Side chains at the interface of an antibody and DicC

A phenylalanine sits on a loop near the end of our target, just past a helix rich in charged and aromatic residues. It marks one edge of the site we are looking at on DicC, a DNA-binding transcriptional regulator from Enterobacterales. Our binder is an antibody Fv. Every structure and outcome here comes from computational prediction, not measurement.

The target: MKKTEVLAHFSGTSATGKALGISKSTVSLWGEKVPWQYALLISEITGGSLKFSRADYSERFGFLSSTTTAK

The starting design: VH: QVQLVQSGAEVKKPGASVKVSCKGSGYNSFFYILHWVRQAPGQRLEWIGEIARVDREAKYNQKFKGRVTLTVDISASTAYMELSSLRSEDTAVYYCAREQLVLYLLLFYLIWGQGTLVTVSS VL: DVVMTQSPLSLPVTPGEPASISCRSSQSLLDSGGNNVLNWYLQKPGQSPQLLIYGASNRASGVPDRFSGSGSGTDFTLKISRVEAEDVGVYYCMQNLYGPLTFGQGTKVEIK

This is the structural model for those sequences.
């Protein structure tokens, strides 16, 4: 999930912080990619308008396992 | 306060299946990662798998190799773990545990259900 | 998988005395934001695990101040300044920086 897409969705750093319950300076410190924990939260509160993808976060979700998609 | 309430104890024969439920106390109970963990009597905690509500994608410990299925019913705020082809060594307490995020620190901790004893005996 | 190693595995203590539990990880648990992604849980007899410490050093709400966590990277310590009877049980360290979630073997704390 890209920071630029999140900022565009909420209309800026201050508005993004308010929507997430965090300071605008915390949002400003994000790199190009939103941390996966915030990406999960943002996907839930936007109803999937901003999508969480495990492929973007291989450090946490790229481990070897059996994978199924729940119906 | 977030609560996870699991279904009651079960007694099963070898070769059967068991489906353990984990009910959350609100709409957002599972929008982070939900884990399933078991503990055989006197043994260590063993990770079974995880599921995310947002994509309903599950990942499993390879030890279980297709015997476990994790699902979420969003409308019922309930997650399920089904374990098939039960063996006596599957006798354990099964826990659900959800992630709780500390937003400013990007840290999470687990909130645990009360556990469900599954006994597999002939 | 990240291997979590606790020491000791059994810790008999006299009430009122301090206790110390070590946890070592096979990989650094320091994230890019400078936080150690390491938690401590207590499983009291007959109960599910309960959170004591998150982020290596932060006490969870309601946890007495006799519990403290320290360490960074691969080496972490949980201390109980004065053990009480209610502190008996199995203590686990846990990491979730890297998938899958992994736990230490547990340290059984008993009163002598």
């Amino acid at each position: 999930m890209k920071k630029t897409e999140v900022l565009a969705h909420f209309s800026g750093t201050s508005a993004t912080g308010k929507a997430l319950g965090i300071s605008k300076s915390t949002v400003s410190l994000w790199g190009e990619k939103v941390p996966w924990q915030y990406a999960l939260l943002i996907s839930e509160i936007t109803g999937g308008s901003l999508k969480f993808s495990r492929a973007d976060y291989s450090e946490r979700f790229g481990f070897l396992s059996s994978t199924t998609t729940a119906k | 306060q977030v609560q996870l309430v699991q279904s009651g104890a079960e007694v099963k024969k070898p070769g059967a299946s068991v489906k353990v439920s984990c009910k959350g106390s609100g709409y957002n109970s599972f929008f982070y990662i939900l884990h399933w963990v078991r503990q055989a009597p006197g043994q260590r905690l063993e990770w079974i798998g995880e599921i995310a509500r947002v994509d309903r994608e599950a990942k499993y410990n390879q030890k279980f190799k297709g015997r476990v299925t994790l699902t979420v019913d969003i409308s019922a705020s309930t997650a399920y773990m089904e374990l098939s082809s039960l063996r006596s060594e599957d006798t354990a307490v099964y826990y659900c545990a959800r992630e709780q995020l500390v937003l400013y620190l990007l840290l999470f901790y687990l909130i645990w259900g009360q556990g469900t004893l599954v006994t597999v005996s002939s | 998988d990240v291997v979590m190693t606790q020491s000791p595995l059994s810790l008999p203590v006299t009430p009122g005395e301090p206790a110390s539990i070590s946890c070592r990880s096979s990989q650094s648990l320091l994230d890019s934001g400078g936080n150690n992604v390491l938690n401590w849980y207590l499983q009291k007899p007959g109960q599910s695990p309960q959170l004591l410490i998150y982020g290596a050093s932060n006490r969870a709400s309601g946890v007495p101040d006799r519990f403290s966590g320290s360490g960074s990277g691969t080496d972490f310590t949980l201390k109980i300044s004065r053990v009480e009877a209610e502190d008996v049980g199995v203590y686990y360290c846990m990491q979730n920086l890297y998938g899958p979630l992994t736990f230490g073997q547990g340290t059984k704390v008993e009163i002598k």

Binder residues carry HC or LC for heavy or light chain, and unprefixed residues belong to the target. Numbering runs sequentially along each chain.

At the outset, hydrophobic heavy-chain residues cover W36, Y38 and L40, while salt bridges reach E44, R54 and R60. Our loop phenylalanine, F63, rests against both chains.

We begin with HC V54K in CDR-H2, where the valine lies against L40 and F52. The predicted effect is negative. The variant cannot be placed reliably on the target, perhaps because this greasy patch offers nothing to a long, charged side chain. We keep the valine.

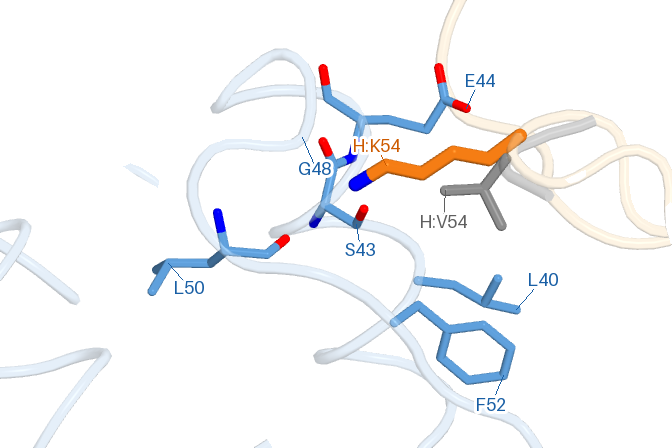
HC V54K laid onto the earlier pose near L40, E44 and F52, with the old side chain gray, the new one orange and target residues blue. Dashes in these pictures mark polar contacts in a single prediction; a bond that most other predictions lack is treated as absent in the text.

HC L106V shortens a CDR-H3 leucine that touches P35 and Y38 and makes a backbone hydrogen bond to Q37. Here the predicted effect is neutral. Valine lacks that bond but touches all three residues, possibly an even trade. As with any neutral change, we do not carry it forward.

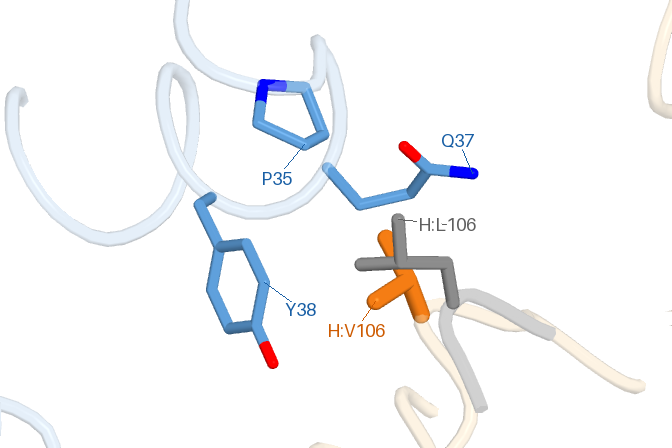
HC L106V beside P35, Q37 and Y38.

In CDR-L1, LC G33Y replaces a glycine that has no consistent contact with the target. The predicted effect is positive, making this the best design so far. The tyrosine reaches P35. Aromatic rings stack well on proline, so that added contact is the likely reason.

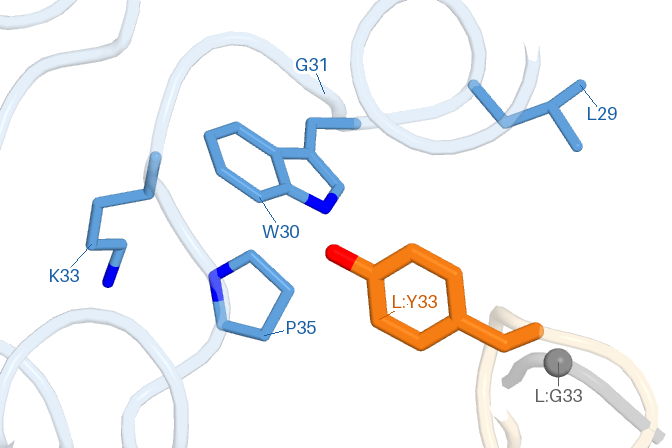
LC G33Y near W30, K33 and P35.

LC G99Y makes the same substitution in CDR-L3, at a glycine whose backbone now hydrogen-bonds to that of E59. This time the predicted effect is negative. Tyrosine meets R60, F61 and F63, hydrogen-bonds to R60 and pairs its backbone with that of L64. But the pose shifts, and HC K59 and HC Y60 lose hydrogen bonds to F63 and S66. The new contacts apparently do not repay the rearrangement.

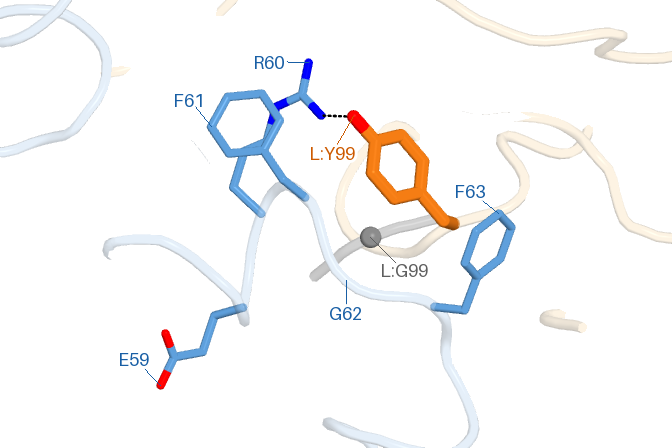
LC G99Y near E59, R60, F61 and F63.

LC G99H puts histidine in place of that glycine, the backbone partner of E59. The predicted effect is strongly negative. No dependable pose emerges, so we have no contacts to explain the size of the drop.

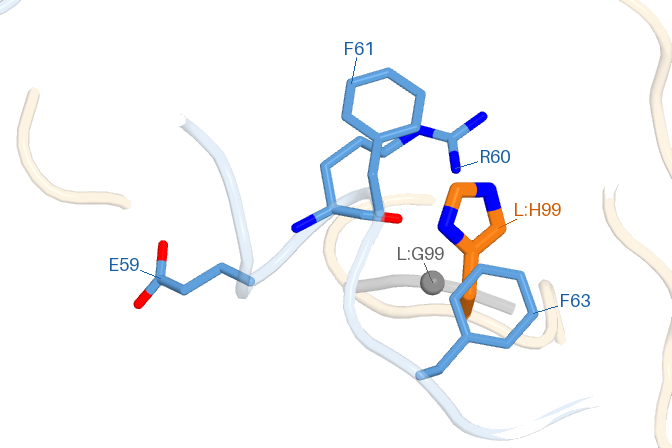
LC G99H laid onto the earlier pose near E59, R60, F61 and F63.

LC G99A adds just a methyl group at the same position by E59. Its predicted effect is negative too. Alanine touches F63, but the E59 bond disappears, along with heavy-chain hydrogen bonds to the backbone of F61, F63 and S66. Glycine may allow a backbone shape that is costly to give up, and it stays.

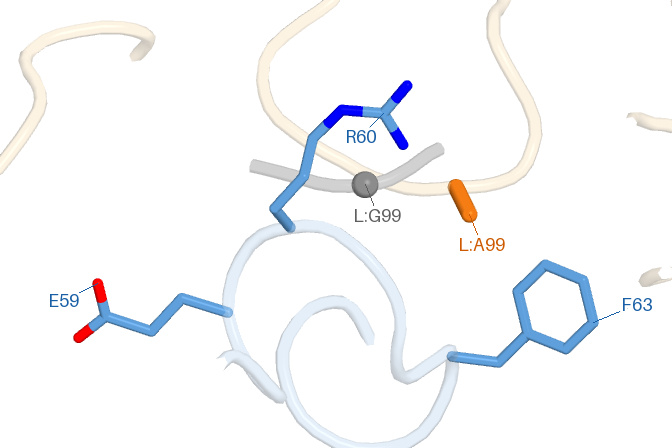
LC G99A beside E59, R60 and F63.

Next door, LC P100R replaces a proline resting on F63. The step comes out neutral. Arginine finds no lasting partner, and those same heavy-chain hydrogen bonds go. New contacts from HC Y32 to E44 and from HC K59 to R54 may compensate.

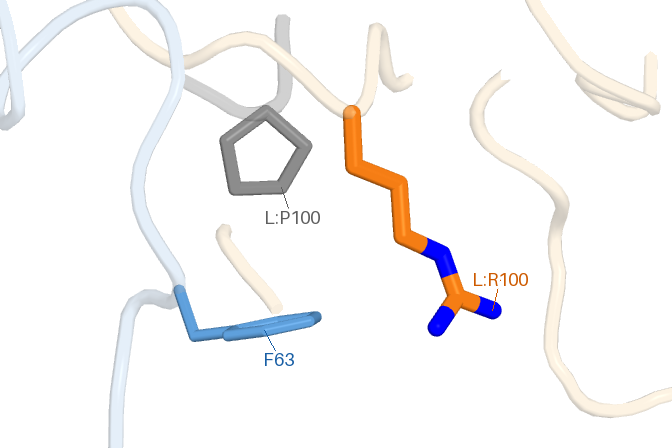
LC P100R with F63.

HC L107D puts an acid in place of a CDR-H3 leucine that only grazes Q37. The prediction hardly moves. Aspartate is just as marginal a neighbor of Q37, which suggests that this side chain has little part in the interface.

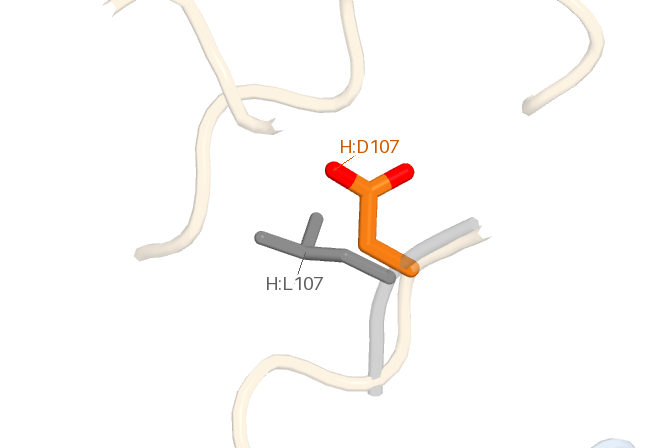
HC L107D, with no target residue near enough to draw.

In CDR-H1, HC F31M changes a ring that lies across L40, L41 and E44. We get a neutral predicted effect. Methionine lets go of L40 but keeps the other two, so a flexible hydrophobic chain seems an adequate substitute.

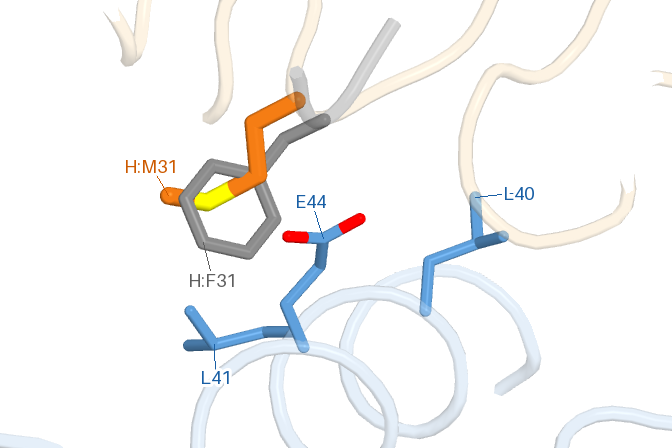
HC F31M beside L40, L41 and E44.

HC K59H replaces a CDR-H2 lysine that hydrogen-bonds to the backbone of F61 and F63 and leans on F63 and S65. The predicted effect is again neutral. Histidine gives up the bonds and settles against R54, F63 and L64, plausibly exchanging polar contacts for packing of similar worth.

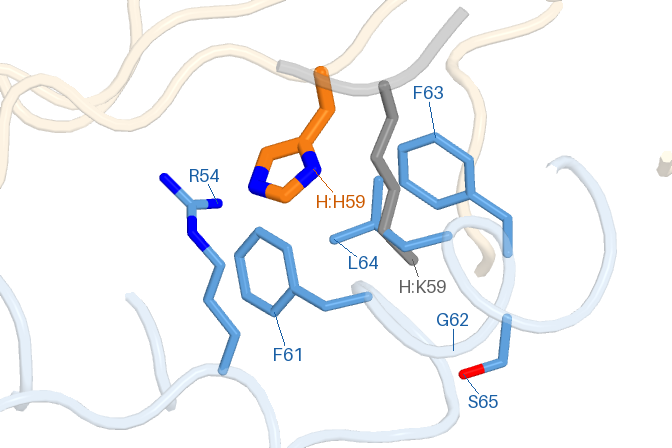
HC K59H among R54, F61, F63, L64 and S65.

With LC G99L we return to the glycine bonded to the backbone of E59. The predicted effect is neutral, so glycine remains. Leucine lies against F61 and F63 and bonds to the backbone of L64, and the pose shifts, as it does with tyrosine. Size alone cannot explain this position, since alanine fares worse. Perhaps leucine fits the two phenylalanines well enough to offset losing glycine, though the contacts do not clearly separate it from tyrosine.

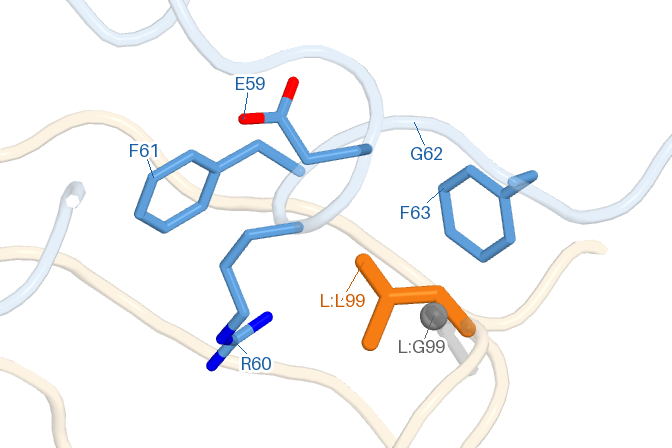
LC G99L near E59, R60, F61 and F63.

HC F108S swaps a CDR-H3 phenylalanine that sits against W36 for a small polar residue. The predicted effect is positive, and serine joins the best design so far. Yet it only brushes W36, and the backbone bond from HC Y60 to S66 is lost. The contacts do not explain this gain.

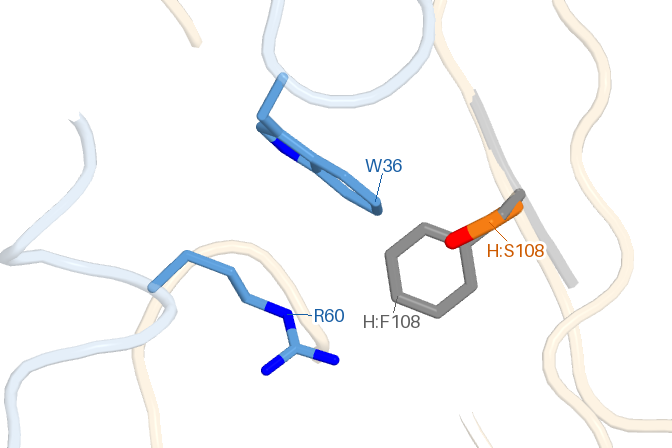
HC F108S near W36 and R60.

HC A52L enlarges a CDR-H2 alanine that scarcely reaches R54. This change has a positive predicted effect, and we carry it forward. Leucine nestles against F52, R54 and F61, while HC I33 gains contact with W36 and HC L106 with Q37. Filling a largely hydrophobic hollow probably outweighs the loss of the salt bridge between HC E50 and R54.

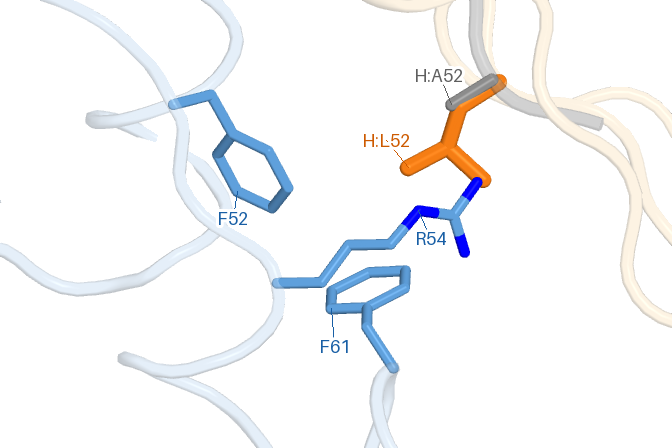
HC A52L among F52, R54 and F61.

HC L52Y then puts a ring where that leucine meets F52, R54 and F61. The predicted effect is negative, so leucine stays. Tyrosine keeps R54 and F61 but misses F52. Nearby, HC V54 comes off L40, and HC E57 loses its backbone hydrogen bond to R54. The hollow seems to have room for more than alanine, but not for a long, rigid ring with a polar tip.

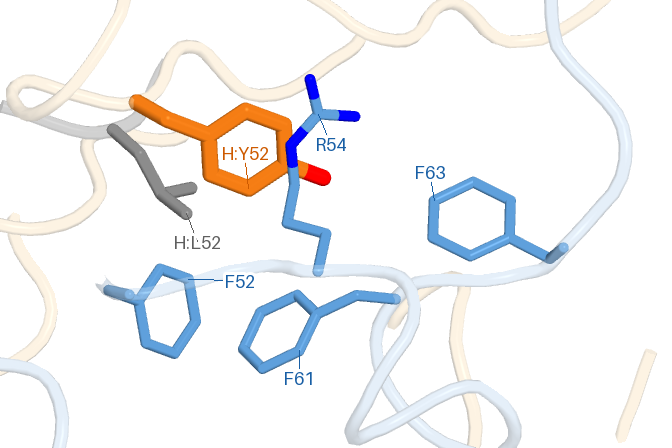
HC L52Y among F52, R54, F61 and F63.

HC R53K changes an arginine that lies along E44 and forms a salt bridge with it. In the prediction, the effect is neutral. Lysine preserves the bridge, suggesting that the positive charge matters more than the group that carries it.

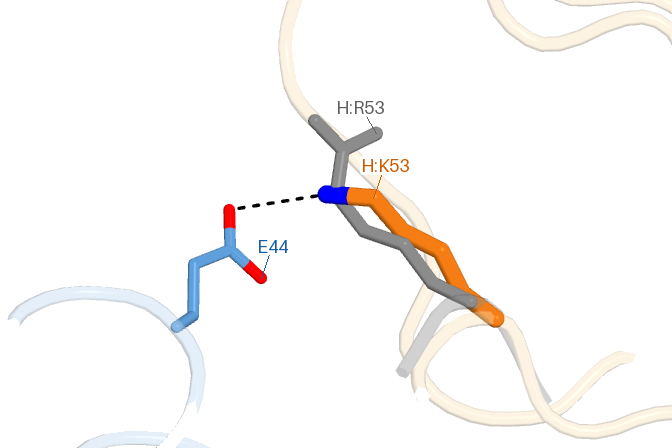
HC R53K with E44.

HC K59M revisits a lysine that, in the best design so far, simply rests against F63. The predicted effect is neutral. Methionine makes the same contact, so the hydrocarbon part of lysine may be what serves here.

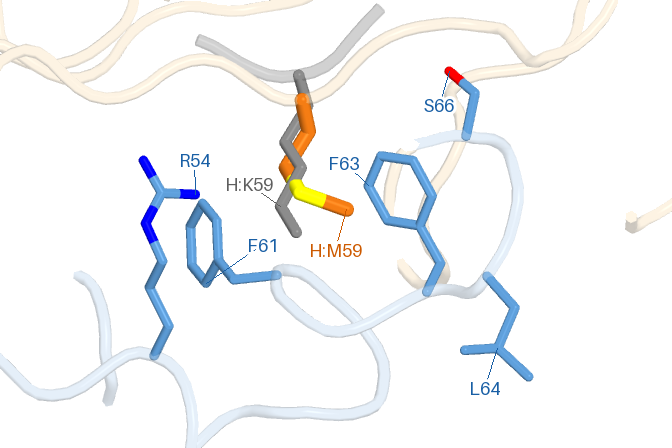
HC K59M near R54, F61, F63 and L64.

HC E50D shortens a CDR-H2 glutamate that bridges to R60 and touches F63. This step also leaves the prediction about level. Aspartate pairs with R54 instead, while HC D55 loses its own bridge to R54 and HC L52 parts from F61. The charges appear to rearrange with no net benefit, and we keep glutamate.

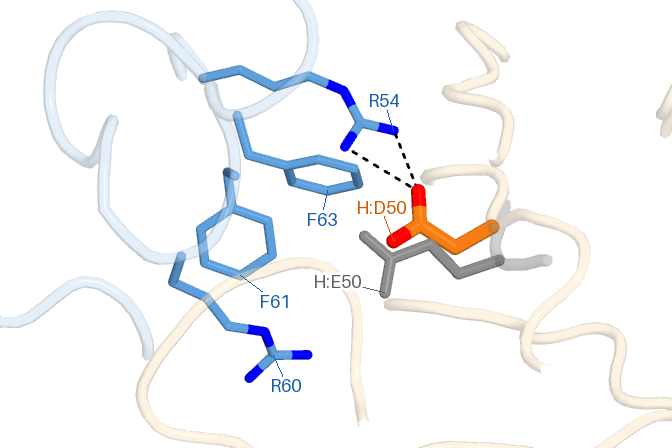
HC E50D near R54, R60, F61 and F63.

The best design overall is therefore LC G33Y + HC F108S + HC A52L. Against the start, its predicted effect is strongly positive, and its interface is modelled with confidence.

Its sequence: VH: QVQLVQSGAEVKKPGASVKVSCKGSGYNSFFYILHWVRQAPGQRLEWIGEILRVDREAKYNQKFKGRVTLTVDISASTAYMELSSLRSEDTAVYYCAREQLVLYLLLSYLIWGQGTLVTVSS VL: DVVMTQSPLSLPVTPGEPASISCRSSQSLLDSYGNNVLNWYLQKPGQSPQLLIYGASNRASGVPDRFSGSGSGTDFTLKISRVEAEDVGVYYCMQNLYGPLTFGQGTKVEIK

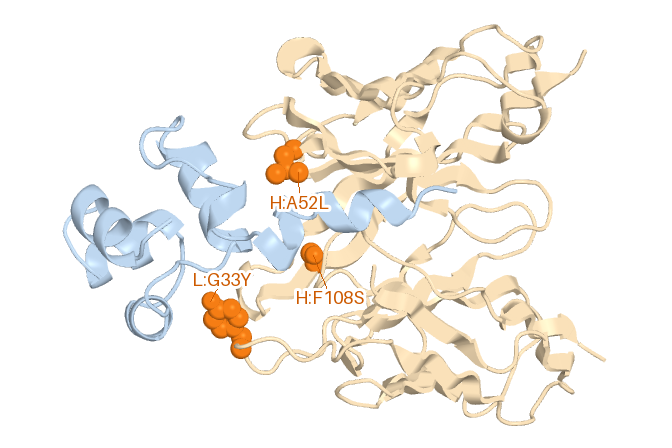
The whole final complex, with DicC pale blue, the binder pale orange and the side chains from LC G33Y + HC F108S + HC A52L as orange spheres.

So what does DicC want from a binder? The predictions favor well-fitted hydrophobic side chains: leucine at HC 52 against F52 and F61, valine at HC 54 against L40 and F52, and tyrosine at LC 33 on P35. HC I33 and the CDR-H3 leucines at HC 101, 103 and 106 cover the surface around W36 and Y38, with valine serving equally at HC 106. At HC 108, serine is preferred to phenylalanine, for reasons that remain unclear.

Around that core, the favored design matches the target's charges, with arginine or lysine at HC 53 facing E44 and acids at HC 50, 55 and 99 facing R54 and R60. F63 is held by HC W47, HC K59 and LC P100, although the last two tolerate the replacements tried. The predictions argue against lysine at HC 54 and tyrosine at HC 52. At LC 99 they favor keeping glycine, accept leucine, and disfavor alanine, tyrosine and above all histidine.